# Mutating a minibinder against Sulfurimonas ArdA

The starting design was a 66-residue minibinder modelled against the antirestriction protein ArdA from Sulfurimonas.

Target sequence: MRVYITDLEAYNCGHLVGNWYTLPMNEDLLAEAIENELQRGKEICNSDHYHEEFFITDYECDYLVISEYSSLTNLNEIAEKMEALDEQQQTAVKIMLENNLANDIDSAIENIDNLICTGEVKISDVAYNYVNDCGLLETMPENLQSYFDYDKLGRDMEIEGSYFEDSDGVLWEYVA

Starting binder: RFRRMRELSPDEARAVLRAFGLPADDEIVSAASLELPDGTILYDIRREDRTDNLSAPPDDPAAALR

Backbone model:
């Protein structure tokens, strides 16, 4: 997670004064870095005004929409919690947040077992595994089993179920 | 997409500095630009020993990175 933090008073004076910060970051160091940027903005504007306010003018994050007035303390906590997770857990939490399956990162972590990696990129392969694992064709004559339409079942599963793609195209199933 | 910000490479930052007739020999610490709604581009270019905060009006192609 990266955020560009901008001196609001300098912006209103027609000057771009700010920097990129990678989160998570030690809170005291972040506060000090922002104070230094605001002091730099005051010097550039050559103003007698207080430069005490900042806002977010850009961001890089693949799991949250960040606004101009998002709490840096809250973002920093989210980034810390995300960094503490392993790669599979991070993927699950990202899917949950991106698709509104959880309201916040704490809820996403608490309910992380509700999102199951299928290991498949095609819904028809998910359908095959479901049918095979549950033995759903065991009562069907063997000469008819090869005619089963996994593509059709897969499409119906996708329409009626809760499947989500990760960044690699792997399907995850939400089970609530 | 709520801002038209860009992070500038060192080469892009030096090109901007040269377009403004400023020294471009120093190491670039950081550089960013912001495009305003009227097409004005604001620059914040940091070097080791100075900062250059520049503004290019919409119709000044010599001072603007595209």
């Amino acid at each position: 997670m990266r955020v560009y933090i901008t001196d609001l008073e300098a912006y209103n004076c027609g000057h771009l004064v700010g920097n990129w910060y990678t989160l998570p970051m030690n809170e005291d160091l972040l506060a000090e870095a922002i104070e230094n940027e605001l002091q730099r903005g005051k010097e550039i504007c050559n103003s007698d005004h207080y430069h005490e306010e900042f806002f977010i003018t850009d961001y890089e994050c693949d799991y949250l929409v960040i606004s101009e007035y998002s709490s840096l303390t809250n973002l920093n906590e989210i980034a810390e919690k995300m960094e503490a997770l392993d790669e599979q857990q991070q993927t699950a939490v990202k899917i949950m947040l991106e698709n509104n399956l959880a309201n916040d990162i704490d809820s996403a972590i608490e309910n992380i077992d509700n999102l199951i990696c299928t290991g498949e990129v095609k819904i028809s392969d998910v359908a095959y595994n479901y049918v095979n694992d549950c033995g759903l064709l065991e009562t069907m004559p063997e000469n008819l089993q090869s005619y089963f339409d996994y593509d059709k079942l897969g499409r119906d599963m996708e329409i009626e179920g809760s499947y989500f793609e990760d960044s690699d195209g792997v399907l995850w199933e939400y089970v609530a | 997409r709520f801002r038209r910000m860009r992070e500038l490479s060192p080469d892009e930052a030096r090109a901007v500095l040269r377009a403004f007739g400023l020294p471009a020999d120093d190491e670039i610490v950081s550089a960013a630009s912001l495009e305003l709604p009227d097409g004005t581009i604001l620059y914040d270019i940091r070097r080791e020993d100075r900062t250059d905060n520049l503004s290019a009006p919409p119709d000044d192609p010599a001072a603007a990175l595209r």

The binder presented several strands and its N-terminal loop, which lay against target T57 and E68. Binder M5, A32, L34, L36 and L42 covered a largely hydrophobic patch around target Y4, Y11 and L16. Binder E7, D44 and R46 formed salt bridges with target R2, R40 and E37, respectively.

All structures and effects here came from a prediction model, and real binding may differ. Each variant was built on the incumbent, the best design so far, and compared with it.

## 1. Position 43

Swapping Y to M at position 43 was predicted to leave an equally good binder. Both side chains, on the third strand, only grazed target L16. Binder L42 lost contact with that leucine and binder D44 lost its hydrogen bond to the target G18 backbone, without evident cost. The incumbent stayed.

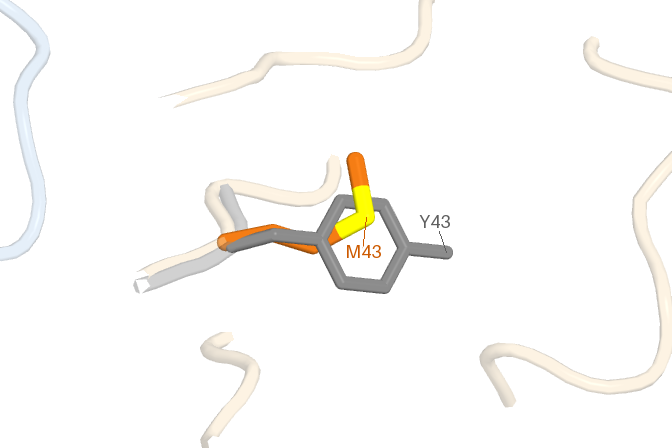
Y to M at position 43, with no target residue near enough to draw; close-ups show old side chains gray, new ones orange and target residues blue. Each close-up shows one of several predicted models, with close polar atoms joined by dashes; some don't hold up in repeat predictions, and the text doesn't count them.

## 2. Position 44

Mutating D to H at position 44 loosened the binder's predicted hold. On the third strand, aspartate had touched target L16, hydrogen-bonded to the G18 backbone and paired with R40. Histidine kept the first two interactions and added an L16 backbone bond and V17 contact, but gave up the salt bridge, the likely cost.

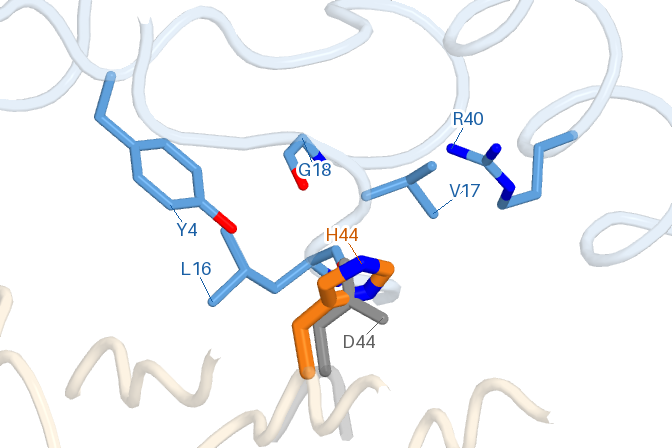
D to H at position 44, with target L16, V17, G18 and R40.

## 3. Position 46

With R to E at position 46, the modelled complex seemed more loosely bound. This third-strand arginine had bridged to target E37, bonded to the G18 backbone and rested against R40 despite their like charges. Glutamate merely brushed target N19, so removing the repulsion apparently did not repay the lost contacts.

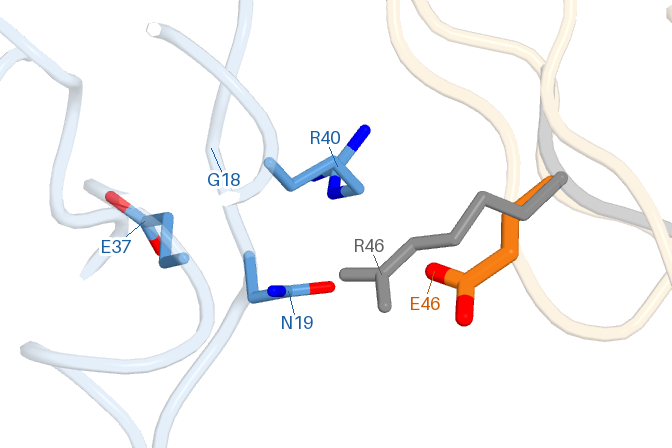
R to E at position 46, with target G18, N19, E37 and R40.

## 4. Position 5

Predicted affinity after M to K at position 5 turned out much lower. Methionine, on the first strand, had nestled among target Y4, L16, T57 and D58. The variant could not be placed reliably, perhaps because burying a charge there was costly, even beside an aspartate.

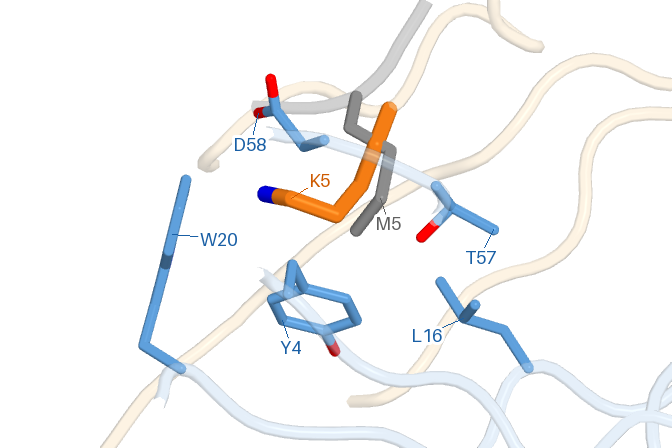
M to K at position 5, with target Y4, L16, T57 and D58.

## 5. Position 44

The bottom line on D to W at position 44 was far poorer predicted binding. No dependable binding arrangement emerged. Tryptophan could not reproduce the salt bridge with target R40, and its bulk may have crowded the backbone around target L16 and G18.

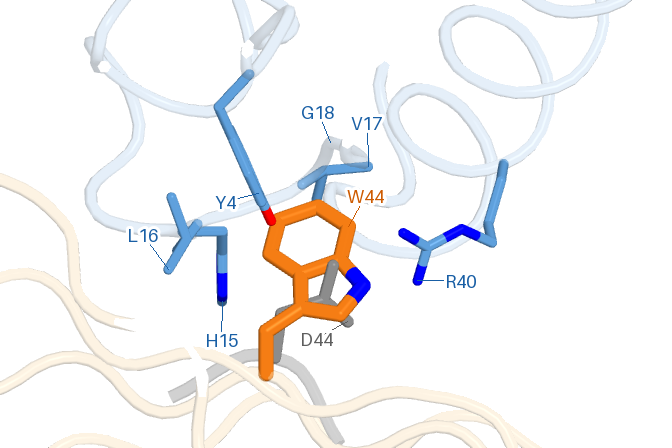
D to W at position 44, overlaid on the incumbent's pose, with target L16, G18 and R40.

## 6. Position 34

The expected effect of L to Y at position 34 was strongly detrimental. Leucine, on the second strand, had fitted against target Y11 and L16, whereas the variant's placement was uncertain. A larger, rigid ring bearing a hydroxyl probably suited this hydrophobic spot poorly.

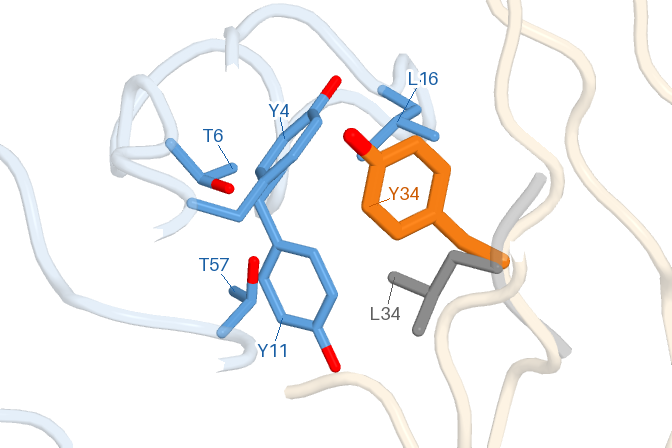
L to Y at position 34, overlaid on the incumbent's pose, with target Y11 and L16.

## 7. Position 3

Swapping R to Y at position 3 was predicted to leave a stronger binder. The loop arginine had touched target T57 and formed a salt bridge with E68. Tyrosine lay against target F55, T57 and E68 and hydrogen-bonded to E68, plausibly gaining by burying more surface while keeping a polar link. Binder R46 lost its bond to target G18. This variant became the incumbent.

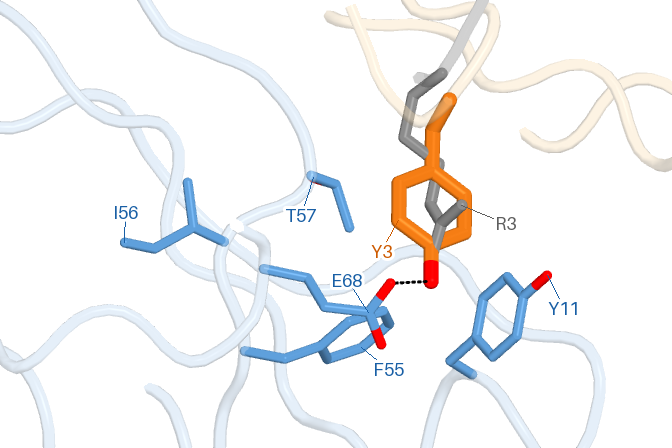
R to Y at position 3, with target F55, T57 and E68.

## 8. Position 1

Mutating R to D at position 1 left the predicted hold far looser. In the incumbent, this terminal arginine paired with target D58. The variant found no convincing fit, consistent with replacing an attraction by two facing acids.

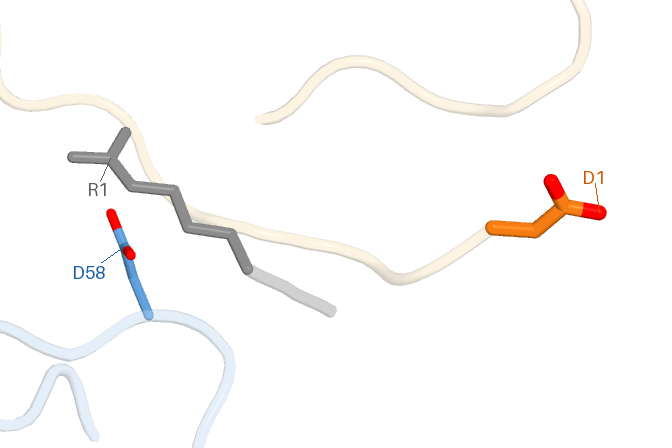
R to D at position 1, overlaid on the incumbent's pose, with target D58.

## 9. Positions 1 and 5

With R to L at position 1 and M to E at position 5, the modelled complex seemed much more loosely bound. Its geometry was unreliable. Leucine could not pair with target D58, and glutamate brought an acid toward that residue and the hydrophobic Y4 and L16. Either mutation could have been responsible.

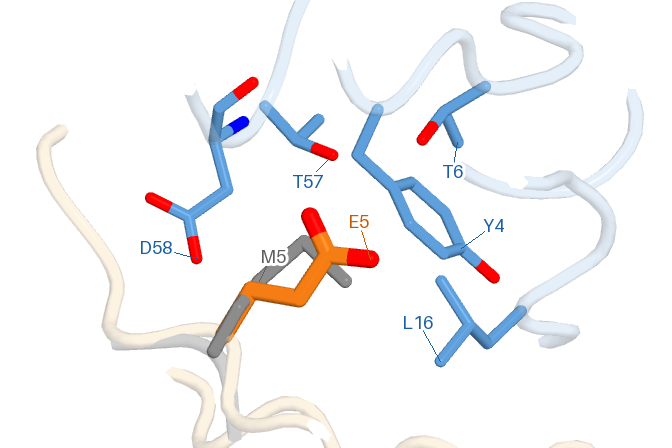
M to E at position 5, overlaid on the incumbent's pose, with target Y4, L16, T57 and D58.

## 10. Positions 2 and 46

Predicted affinity after F to L at position 2 and R to I at position 46 turned out higher. Phenylalanine had contacted target Y59, I66, S67 and E68. Leucine kept Y59 and S67 but otherwise turned toward the strand residues I56 and T57. Isoleucine still leaned on target R40, shedding both the like-charge repulsion and the E37 salt bridge. Binder S30 also gained a hydrogen bond to target N19. Neither mutation could be credited alone, and both entered the new incumbent.

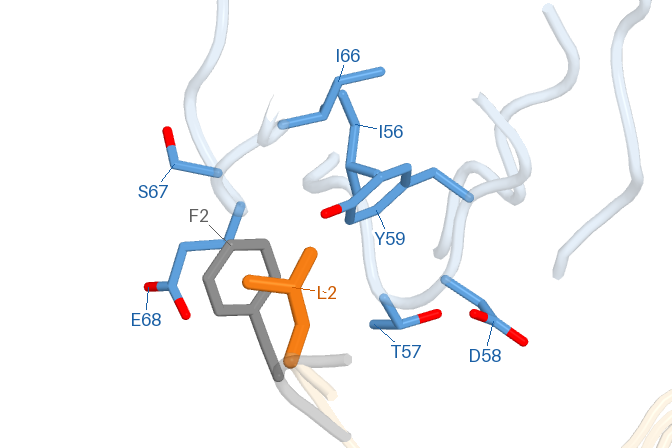
F to L at position 2, with target I56, T57, Y59, I66, S67 and E68.

## 11. Position 55

The bottom line on S to E at position 55 was far poorer predicted binding. Neither side chain, on the fourth strand, made lasting contact with the target. Binder L42 and N53 both lost interactions with target H15, but the contacts did not explain so large a drop.

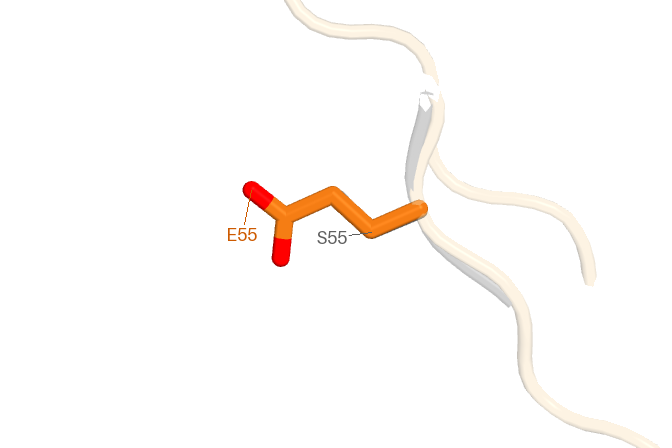
S to E at position 55, with the old binder overlaid on the new pose and no target residue near enough to draw.

## 12. Positions 44 and 46

The expected effect of D to V at position 44 and I to V at position 46 was strongly detrimental. The model could not settle on a complex. Valine at 44 could offer no salt bridge to target R40 or side-chain bond to G18, while valine at 46 had less reach toward R40. Their contributions were not separated.

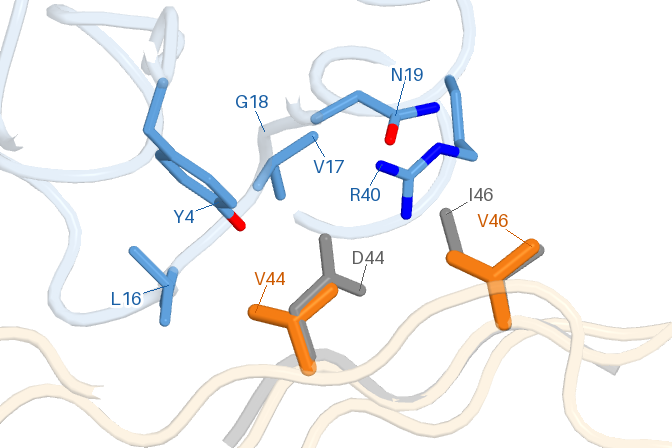
D to V at position 44 and I to V at position 46, overlaid on the incumbent's pose, with target L16, G18 and R40.

## 13. Position 1

Swapping R to G at position 1 was predicted to leave a much weaker binder. Arginine had paired with target D58 and hydrogen-bonded to the Y59 backbone, whereas glycine only skimmed Y59. Binder S30 also lost its bond to target N19. Since glycine added no charge, losing arginine's interactions was apparently enough to hurt.

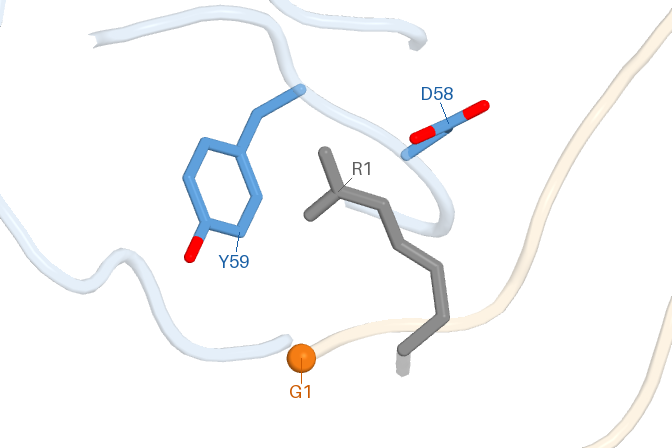
R to G at position 1, with target D58 and Y59.

## 14. Positions 7 and 44

Mutating E to G at position 7 and D to E at position 44 left the predicted hold far looser. The binder shifted. Position 7, on the first strand, traded its target R2 salt bridge and W20 contact for a backbone bond to D58. The longer acid at 44 engaged target H15 and L16 instead of G18 and R40, and binder L34 left target Y11. Losing both salt bridges may have mattered, but neither mutation was tested alone.

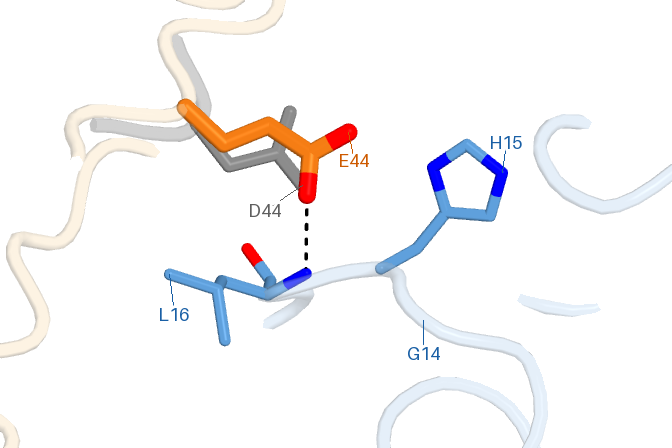
D to E at position 44, with the old binder overlaid on the new pose, beside target G14, H15 and L16.

## 15. Position 46

With I to Q at position 46, the modelled complex seemed more tightly bound. Glutamine kept isoleucine's contact with target R40 and added hydrogen bonds to N19 and the G18 backbone. A neutral amide, able to donate as well as accept bonds, apparently suited this polar edge. Binder S30 and N53 lost bonds to target N19 and H15, respectively. This became the incumbent.

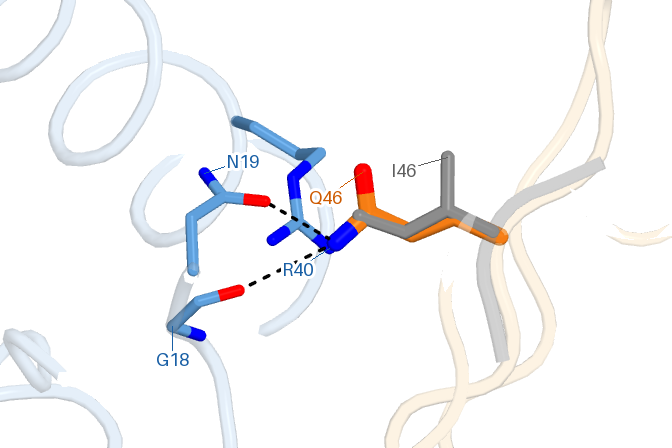
I to Q at position 46, with target G18, N19 and R40.

## 16. Position 30

Predicted affinity after S to H at position 30 was essentially unchanged. Serine, on the second strand, had scarcely reached target N19. Histidine contacted N19 and hydrogen-bonded to target Y4, but binder Q46 lost its N19 bond, possibly offsetting the gain. The incumbent stayed.

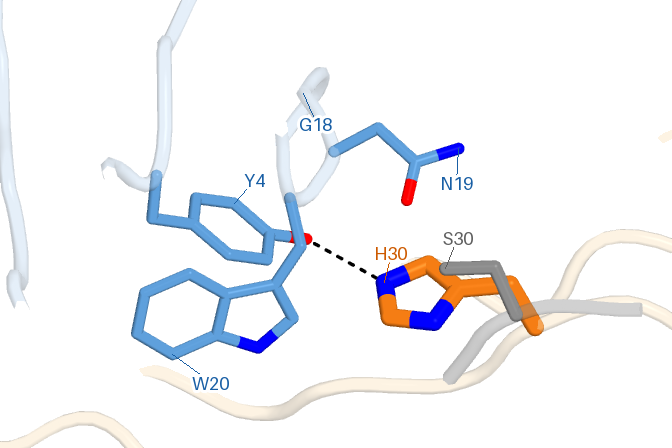
S to H at position 30, with target Y4 and N19.

## 17. Position 53

The bottom line on N to T at position 53 was no appreciable change in predicted binding. This fourth-strand residue kept its contact with target I44 and moved its hydrogen bond from the L16 backbone to H15, apparently an even exchange. The incumbent stayed.

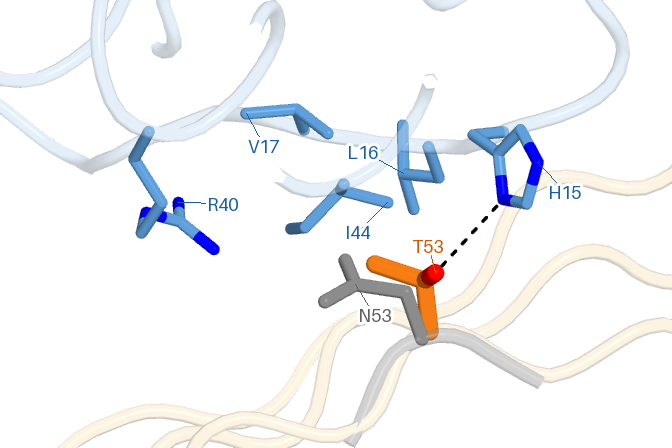
N to T at position 53, with target H15, L16 and I44.

## 18. Position 32

The expected effect of A to R at position 32 was detrimental. Alanine, on the second strand, had sat against target Y4. Arginine also reached target W20 and formed a salt bridge with D58. However, binder M5 lost D58 and binder E7 lost R2 and W20, suggesting that the long side chain displaced its neighbors.

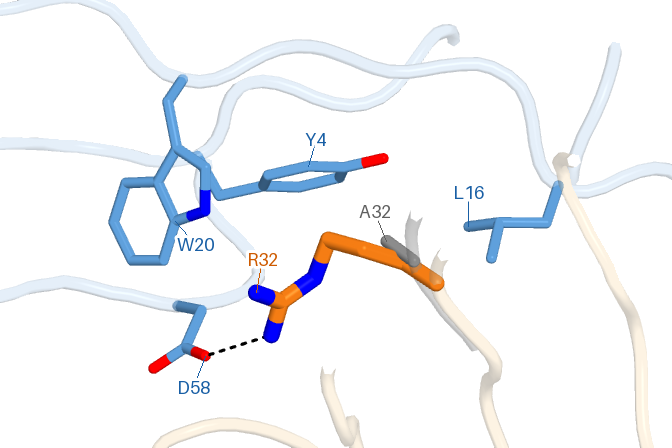
A to R at position 32, with target Y4, W20 and D58.

## The resulting design

The best design was variant 15, predicted to bind far better than the start, with a confidently modelled interface. It carried F to L at position 2, R to Y at position 3 and R to Q at position 46.

Final binder: RLYRMRELSPDEARAVLRAFGLPADDEIVSAASLELPDGTILYDIQREDRTDNLSAPPDDPAAALR

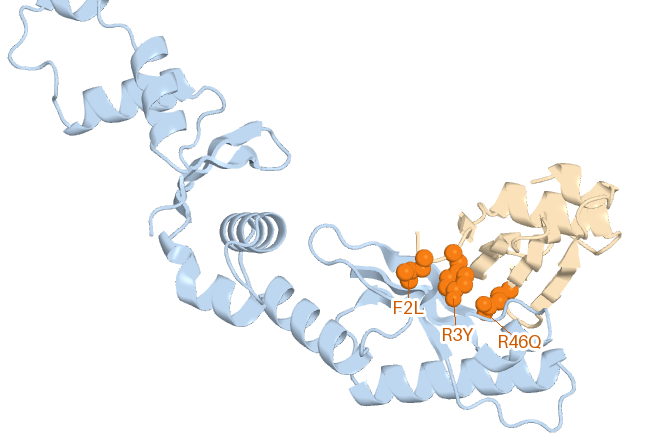
The final complex, with the target pale blue, the binder pale orange and side chains differing from the start as orange spheres.

## What the predictions favored

In the binder's N-terminal loop, the predictions favored arginine at 1 for target D58 and tyrosine at 3 for target F55, T57 and E68. Leucine at 2 fitted too, though it was never tested alone.

Over the target's Y4, Y11 and L16 patch, they favored keeping methionine at 5, a small residue at 32 and leucine at 34. Binder L36 and L42 completed that surface but went untested, and binder E7, paired with target R2, was changed only in combination.

Near target G18 and R40, they favored aspartate at 44 and neutral, hydrogen-bonding glutamine at 46. Positions 30, 43 and 53 each tolerated the one alternative tried.

The predictions argued against charge at 5, extra bulk at 32 or 34, glutamate at 46 or 55, and replacing binder R1 or D44.